# Side-chain swaps in a nanobody against a Micrococcales acetyltransferase

The target was an acetyltransferase from Micrococcales.

Target sequence: MKLSVTERWRWRLYSAARGPVYASRKMGVQIGEGCRILSMEVSSEYELITIGSRVTVSSGVLFITHDGTGWLVRNEAGRRHFWLARIEIGDDVFIGARVTILPGVKIGARSVVAAGSVVAKSVPAGSIVGGNPARIIGSYDDLSARIAATWPTTREVQSGFKPDMQA

Starting nanobody: EVQLVESGGGLVQPGGSLTLSCAASGFTSNNYTLAWYRQAPGKKRELVAGVSSEGDTLYMDSVKGRFTISRDNAKNSVYLQMNSLRAEDTAVYYCAAVDEDDPDNLLVYWGQGTLVTVSS

Structure prediction before any mutation:
């Protein structure tokens, strides 16, 4: 079995041609519409990853689809163990930078994973999670309301930070 | 700093052959994937073929069996042997290098391009 490092070069070649969503599908990821894929680091099995629609995968996110610790244990016939499990990401999920997602995790729709987290257990829909191991630290609905009420829009940020391009 | 210089493009008749070459300089190691892309007028750029630092290859379906990519690590060069050329192979061909160690997945080095025209 090859590790994801040996397949990353293929994803990068496809992405250079037509972008990261195209590349991810070409490698075997099931992925919905409207996604923003800034990285796609996979331990090995791209086909074990399902991503819904309008998902953001930030830079440095790592998807681990297998567990090699079974190498430490032999059965009665002397054979080692190895475990593969799917990762499923629901619609409208935001995965922060440098998050690690472990095998078998399902991240429910309308969830936010804080940057740097290690997601070792499935995340209920509507959750904000963070830490290592990640734990629930809030709700999507509360964050959404706070954003709508208090954050500037992208237009407001751009108009305040961008110089006149015709100067 | 990595620089890529393509050569070998030109005019060729359908069914003909052509070899593209790309000389690379500025690599600090052999841990780069090297590739050929092409872009025809009015079309999106597409991956033609690639070869990893360990010699594994990848081809787009329409060129399998007709094109062969190879690399020479001693010369830091990549080649594309193009046989059985068709009119639809007409494009500007670009050499590219992708750093296999780049954690950000953003660093792609591009050559200037070399024109291949296939016409009778």
């Amino acid at each position: 079995m090859k590790l994801s490092v040996t397949e990353r070069w293929r994803w990068r070649l496809y992405s250079a041609a037509r972008g990261p969503v195209y590349a991810s599908r070409k490698m075997g990821v099931q992925i919905g519409e409207g996604c923003r894929i800034l990285s796609m680091e996979v331990s090995s099995e791209y086909e074990l990853i399902t991503i819904g629609s309008r998902v953001t995968v930030s830079s440095g996110v790592l998807f681990i689809t297998h567990d090699g610790t079974g190498w430490l244990v032999r059965n009665e016939a002397g054979r080692r163990h190895f475990w593969l499990a799917r990762i499923e990401i629901g619609d409208d999920v935001f995965i922060g930078a440098r998050v690690t997602i472990l095998p078998g995790v399902k991240i429910g729709a309308r969830s936010v994973v804080a940057a740097g987290s290690v997601v070792a257990k499935s995340v209920p829909a509507g959750s904000i999670v963070g830490g290592n191991p990640a734990r629930i630290i809030g709700s999507y609905d509360d964050l959404s309301a706070r954003i709508a009420a208090t954050w500037p829009t992208t237009r407001e940020v751009q108009s305040g930070f961008k110089p006149d391009m015709q100067a | 700093e990595v620089q890529l210089v393509e050569s070998g493009g030109g005019l060729v008749q359908p069914g003909g052959s052509l070899t593209l070459s790309c000389a690379a300089s500025g690599f600090t190691s052999n841990n780069y994937t090297l590739a050929w892309y092409r872009q025809a007028p009015g079309k999106k750029r597409e991956l033609v073929a690639g070869v990893s630092s360990e010699g594994d290859t990848l081809y787009m379906d329409s060129v399998k069996g007709r094109f062969t990519i190879s690399r020479d690590n001693a010369k830091n060069s990549v080649y594309l042997q193009m046989n059985s050329l068709r009119a639809e192979d007409t494009a500007v061909y670009y050499c590219a290098a992708v750093d296999e160690d780049d954690p950000d997945n953003l660093l792609v080095y591009w050559g200037q391009g070399t024109l291949v025209t296939v016409s009778s």

Every structure and outcome here was computed, and none was measured in an experiment.

## Leu58Asp

Leu58, in the nanobody's CDR2 (numbering runs sequentially along each chain), rested against the target's Trp9, Arg10 and Tyr14. Swapping it for aspartate left predicted binding about the same, so the start remained the running best.

Asp58 kept those neighbours, adding a salt bridge to Arg10 and a hydrogen bond to Tyr14, while binder Asp104 paired with target Arg98. The cost of pulling charges out of water may have cancelled these gains.

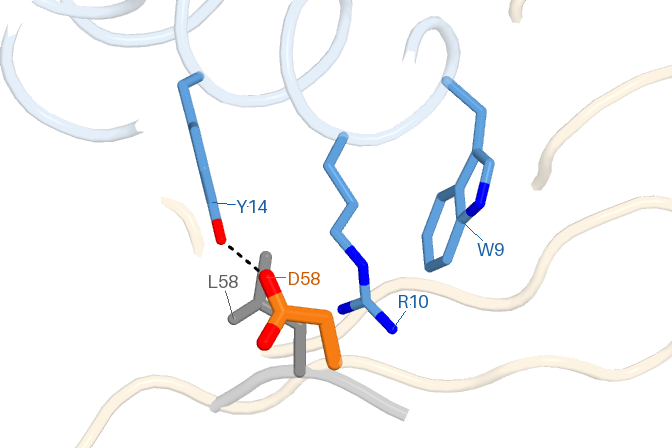
Leu58Asp, with the old side chain in gray, the new one in orange, and target Trp9, Arg10 and Tyr14 in blue. Dashes in these pictures mark polar contacts in a single prediction; only those that persist from model to model count as bonds in the text.

## Leu58Lys

The same leucine, beside target Trp9, Arg10 and Tyr14, next became lysine. This mutant was far inferior by the score and was dropped.

It could not be placed reliably on the target. Since leucine and aspartate were both tolerated, repulsion between lysine and the target's Arg10 is a plausible cause.

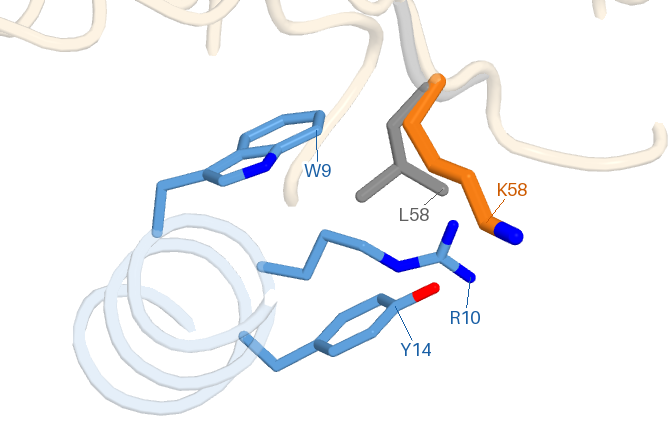
Leu58Lys laid onto the earlier pose, with target Trp9, Arg10 and Tyr14.

## Ser52Ile

Isoleucine replaced Ser52, a small CDR2 residue lying against target Trp9. The swap was predicted to diminish binding, and serine stayed.

No dependable complex emerged, so the new contacts are unknown. A branched, nonpolar side chain may fit poorly so close to the tryptophan ring.

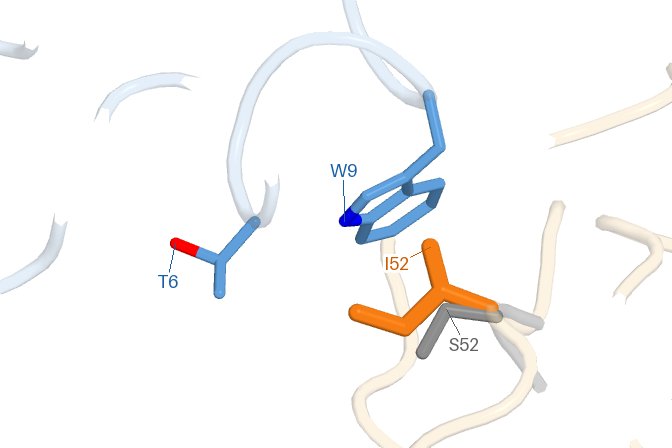
Ser52Ile superimposed on the earlier pose, near target Thr6 and Trp9.

## Asp56Asn

Asp56 in CDR2 also leaned on target Trp9, and changing it to asparagine removed its charge while preserving its shape. The mutant scored about level with the running best and was set aside.

Asn56 still met Trp9, suggesting that this contact did not need a negative charge.

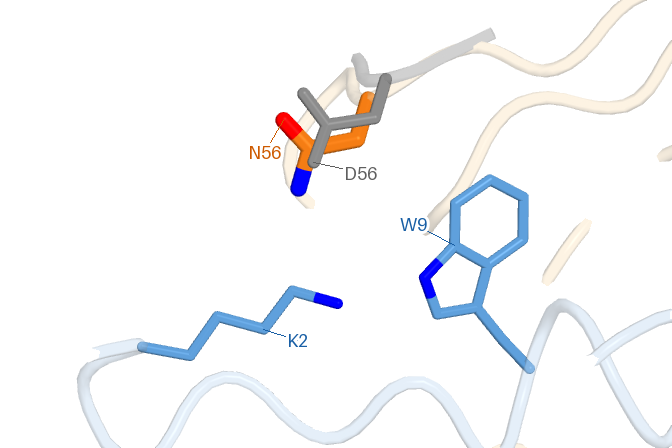
Asp56Asn beside target Lys2 and Trp9.

## Asn105Asp

In CDR3, Asn105 sat against target Trp11 and Arg12 before being swapped for aspartate. Predicted binding hardly moved, and the running best stood.

Asp105 formed a salt bridge with Arg12 but lost its contact with Trp11, perhaps an even trade.

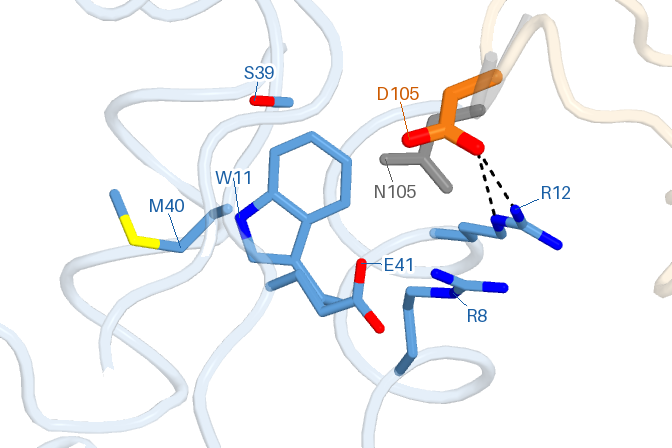
Asn105Asp among target residues including Arg8, Trp11 and Arg12.

## Thr57Tyr

Thr57 of CDR2, which only grazed target Trp9, was enlarged to tyrosine. By the score the mutant was neither superior nor inferior, and it was not kept.

Tyr57 merely brushed the target's Trp9 and Arg10. The ring was probably too peripheral to bury much surface.

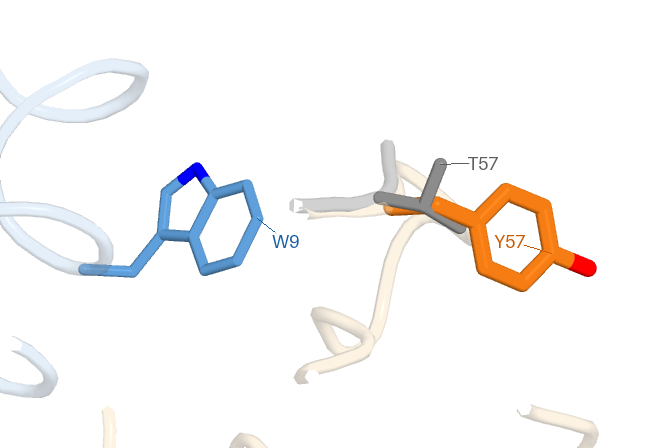
Thr57Tyr near target Trp9.

## Ser52Asn

This mutant put asparagine in place of Ser52, the CDR2 neighbour of target Trp9. It was predicted to boost binding and became the running best.

Asn52 still lay against Trp9, while binder Asn105 exchanged its packing on target Arg12 for a backbone hydrogen bond to it. A flat, polar amide may cover the tryptophan better than serine without isoleucine's awkward branching, although the contacts alone do not establish this.

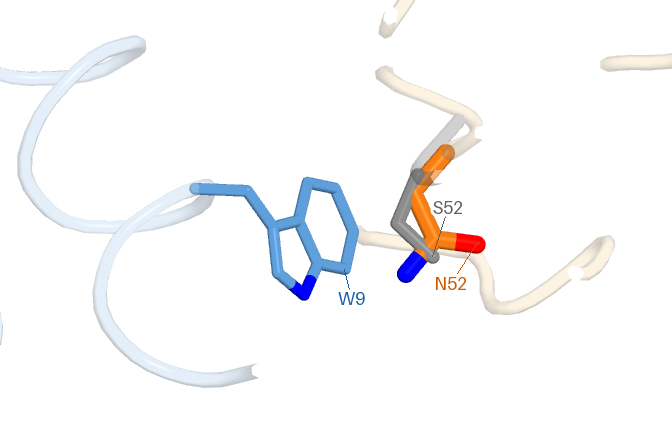
Ser52Asn next to target Trp9.

## Leu106Phe

With Asn52 in place, phenylalanine replaced Leu106, a CDR3 residue that scarcely reached target Arg12. Predicted binding was essentially unchanged, so leucine remained.

Phe106 settled against target Trp11, but that contact was apparently not enough to matter.

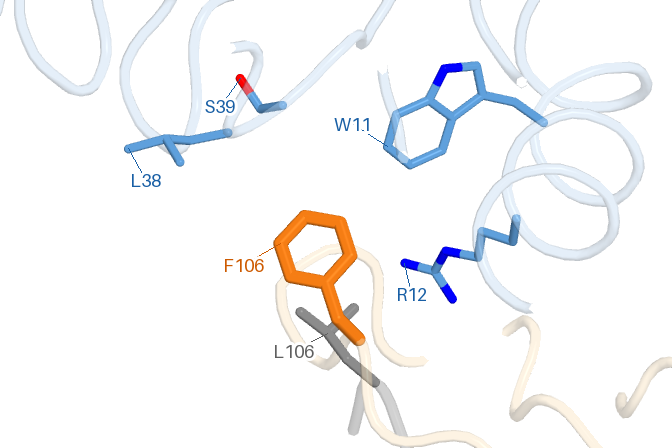
Leu106Phe with target Trp11, Arg12, Leu38 and Ser39.

## Val98Leu

The binder's Val98, in CDR3, touched target Arg12 and was lengthened to leucine. The result was a near tie with the running best, which kept its valine.

Leu98 reached target Leu13 as well as Arg12. Binder Arg45 gained a hydrogen bond to the backbone of target Ala16, and binder Asn105 gained contacts with Arg12. However, binder Ala35 lost touch with Leu13, so the packing may simply have been redistributed.

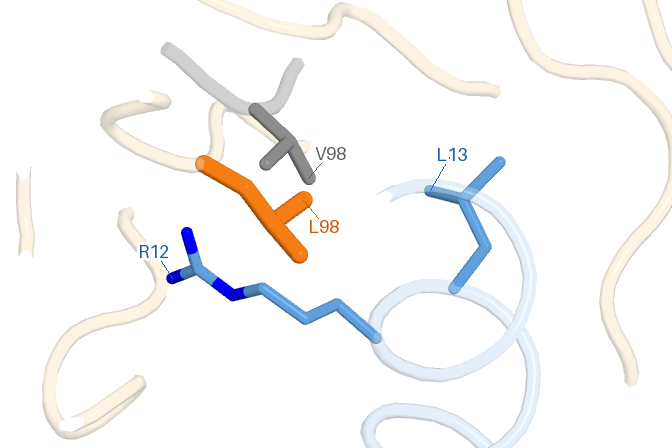
Val98Leu beside target Arg12 and Leu13.

## Asn105Pro

Asn105 in CDR3, whose backbone now hydrogen-bonded to target Arg12, was changed to proline. Superior by the score, this mutant took over as the running best.

Pro105 kept the backbone bond and nestled against the target's Trp11, Arg12 and Ser39. Binder Leu106 now met Trp11, and binder Arg45 hydrogen-bonded to the backbone of target Ala16. Proline restricts backbone motion, so it may have held the loop in a shape suited to this surface.

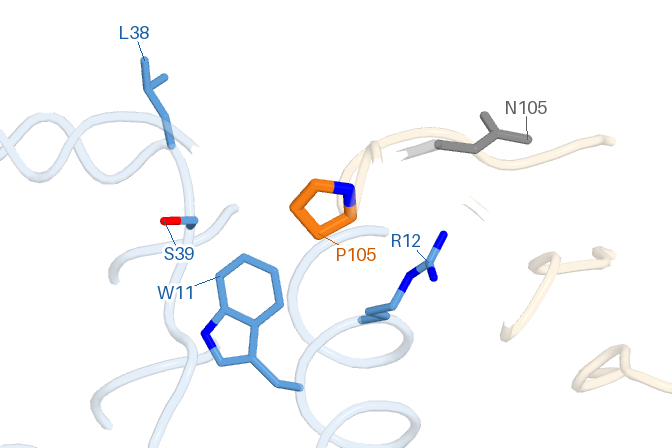
Asn105Pro, with the old binder laid onto the new pose, near target Trp11, Arg12, Leu38 and Ser39.

## Leu106Phe beside Pro105

Leu106 of CDR3, now resting on target Trp11, was again swapped for phenylalanine. The change was predicted to boost binding and joined Asn52 and Pro105 in the running best.

Phe106 contacted a hydrophobic patch formed by the target's Trp11, Pro20 and Leu38, although binder Pro105 gave up its packing against target Arg12 and Ser39. The two Phe106 mutants differed only at position 105, so the benefit depended on the proline, which probably steered the ring toward the patch.

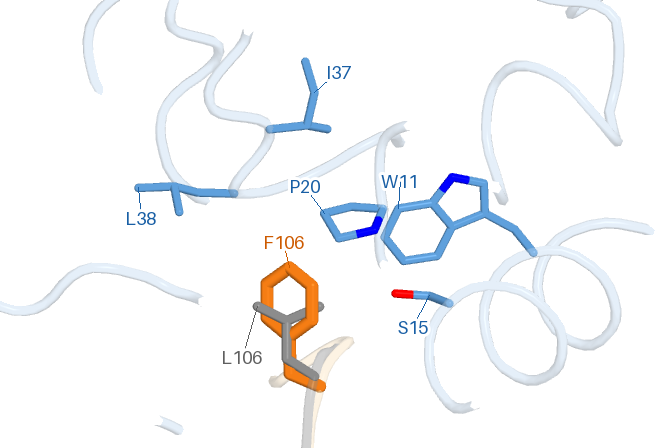
Leu106Phe with target Trp11, Ser15, Pro20, Ile37 and Leu38.

## Gly50Leu

Gly50 in CDR2 made only glancing contact with target Trp9 and Leu13. Putting leucine there was predicted to diminish binding sharply, and glycine was retained.

The mutant had no trustworthy bound arrangement. Glycine's lack of a side chain may leave room for the target helix, which leucine would crowd.

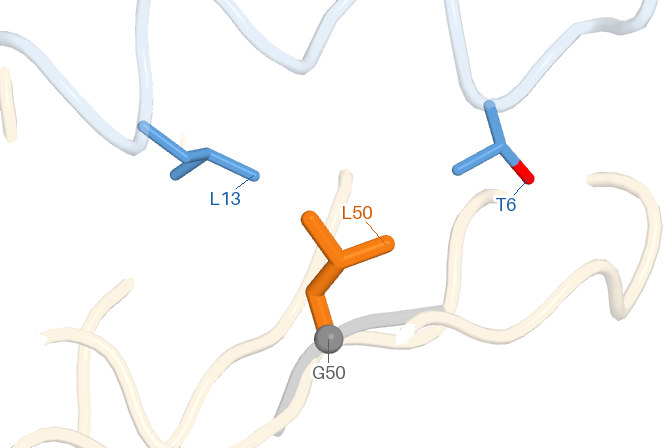
Gly50Leu near target Thr6 and Leu13.

## Val51Ile

The adjacent CDR2 residue, Val51, skimmed target Trp9 and was swapped for isoleucine. This made no real difference to the score and was not carried forward.

Ile51 stayed just as marginal to Trp9, so its extra carbon likely added nothing to the interface.

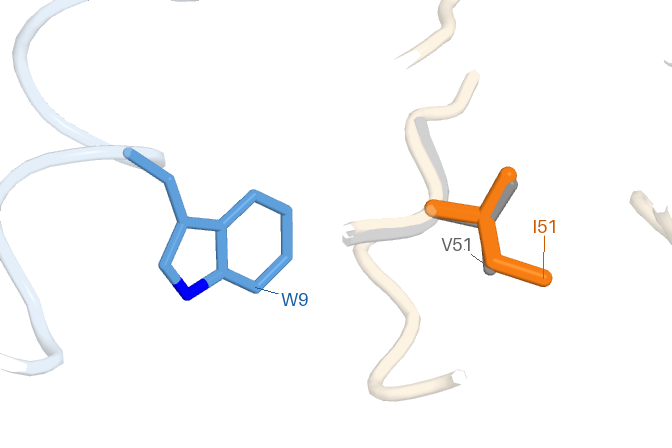
Val51Ile with target Trp9.

## Ala35Tyr

Tyrosine took the place of Ala35, a CDR1 residue that sat against target Leu13. By the score, the mutant was far inferior to the running best, and it was discarded.

Its position on the target was uncertain. A space that suited alanine's methyl group probably could not hold an aromatic ring.

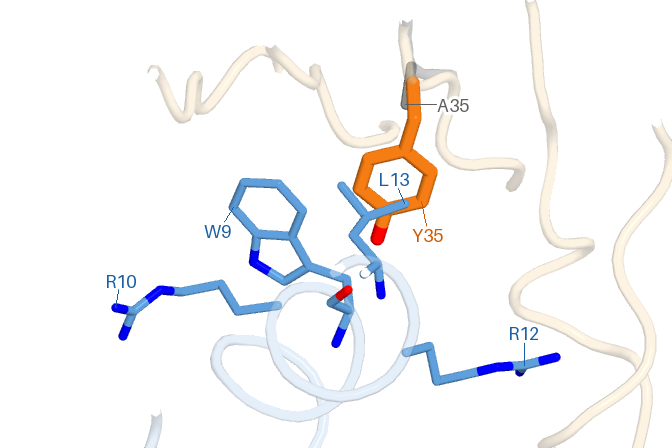
Ala35Tyr overlaid on the earlier pose, with target Trp9, Arg10, Arg12 and Leu13.

## Asp56Glu

By now Asp56 of CDR2 was only in faint contact with target Trp9. Extending it to glutamate left predicted binding steady, so aspartate stayed.

Glu56 reached target Lys2 and formed a salt bridge. Such pairs often contribute little when surrounded by water, which may be why neither charge nor length mattered here.

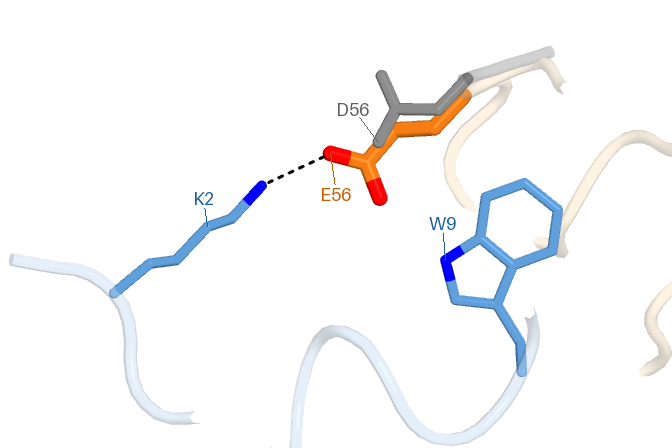
Asp56Glu beside target Lys2 and Trp9.

## Pro105Tyr

Pro105 in CDR3 touched target Trp11 and hydrogen-bonded through its backbone to target Arg12. A tyrosine in its place was inferior by the score, and the proline was kept.

Tyr105 preserved the backbone bond, lay against the target's Arg8, Trp11, Arg12 and Glu41, and hydrogen-bonded to Arg8 and Glu41. Meanwhile, binder Asp102 lost its backbone bond to Arg12. The loop shape favored by proline seems to have been worth more than the added contacts.

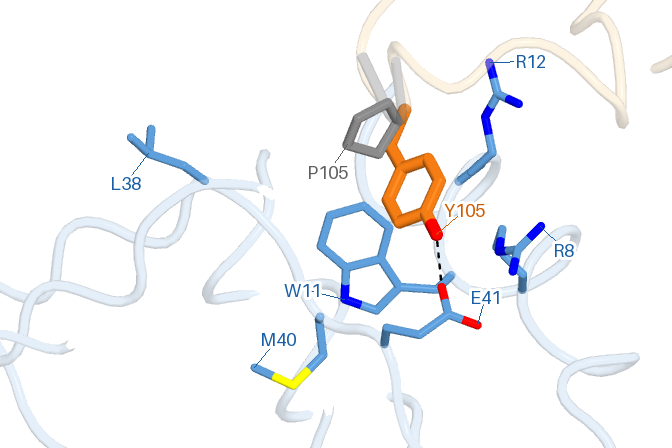
Pro105Tyr among target residues including Arg8, Trp11, Arg12 and Glu41.

## Asp102Ser

Serine replaced Asp102, a CDR3 residue whose backbone hydrogen-bonded to target Arg12. The mutant was on a par with the running best and did not displace it.

Ser102 made the same bond. Because that contact used the main chain, the side chain presumably mattered little.

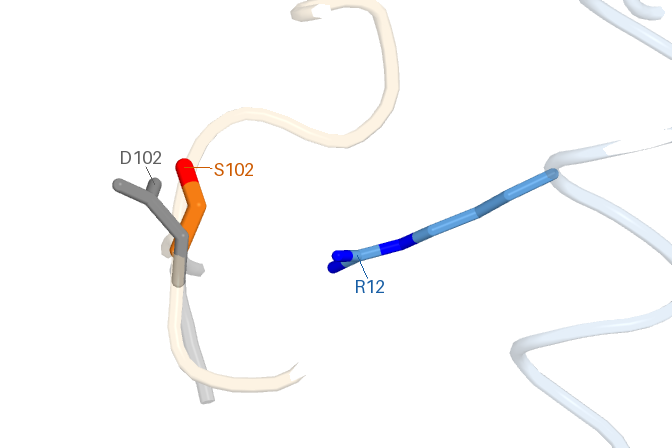
Asp102Ser next to target Arg12.

## Ser52Asn, Asn105Pro and Leu106Phe together

The best design of the series carried these three swaps and was far superior to the start by the score, with a confidently predicted interface.

Final nanobody: EVQLVESGGGLVQPGGSLTLSCAASGFTSNNYTLAWYRQAPGKKRELVAGVNSEGDTLYMDSVKGRFTISRDNAKNSVYLQMNSLRAEDTAVYYCAAVDEDDPDPFLVYWGQGTLVTVSS

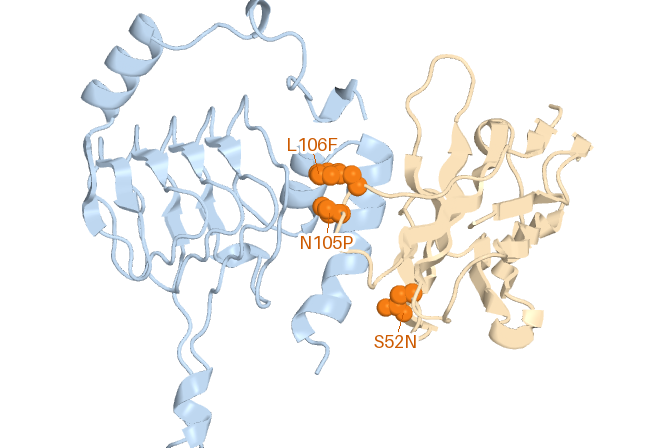
The final complex, with the target in pale blue, the binder in pale orange, and the side chains from Ser52Asn, Asn105Pro and Leu106Phe as orange spheres.

## What this target wants from a binder

The predictions favor a binder that wraps the target's helical stretch from Arg8 to Arg18. In the final model, binder Thr33, Ala35, Tyr37 and Leu47 surrounded target Leu13, while binder Val108 and Trp110 covered target Ala16. The nanobody's Tyr37 and Arg45 also hydrogen-bonded to the helix backbone. Of these binder positions, only 35 was varied.

In CDR3, the predictions favor a loop that offers its backbone to target Arg12, as binder residues 99, 102, 104 and 105 did. They prefer proline at 105 together with phenylalanine at 106, whose ring reached the target's Trp11, Pro20 and Leu38. In CDR2, they favor asparagine at 52 against target Trp9, and accept either leucine or aspartate at 58.

Added salt bridges brought no clear predicted gain, nor did swaps at the binder's peripheral positions 51, 56 and 57. The binder changes to avoid, by these predictions, are bulky side chains at 35 and 50, lysine at 58 beside target Arg10, isoleucine at 52, and tyrosine in place of Pro105.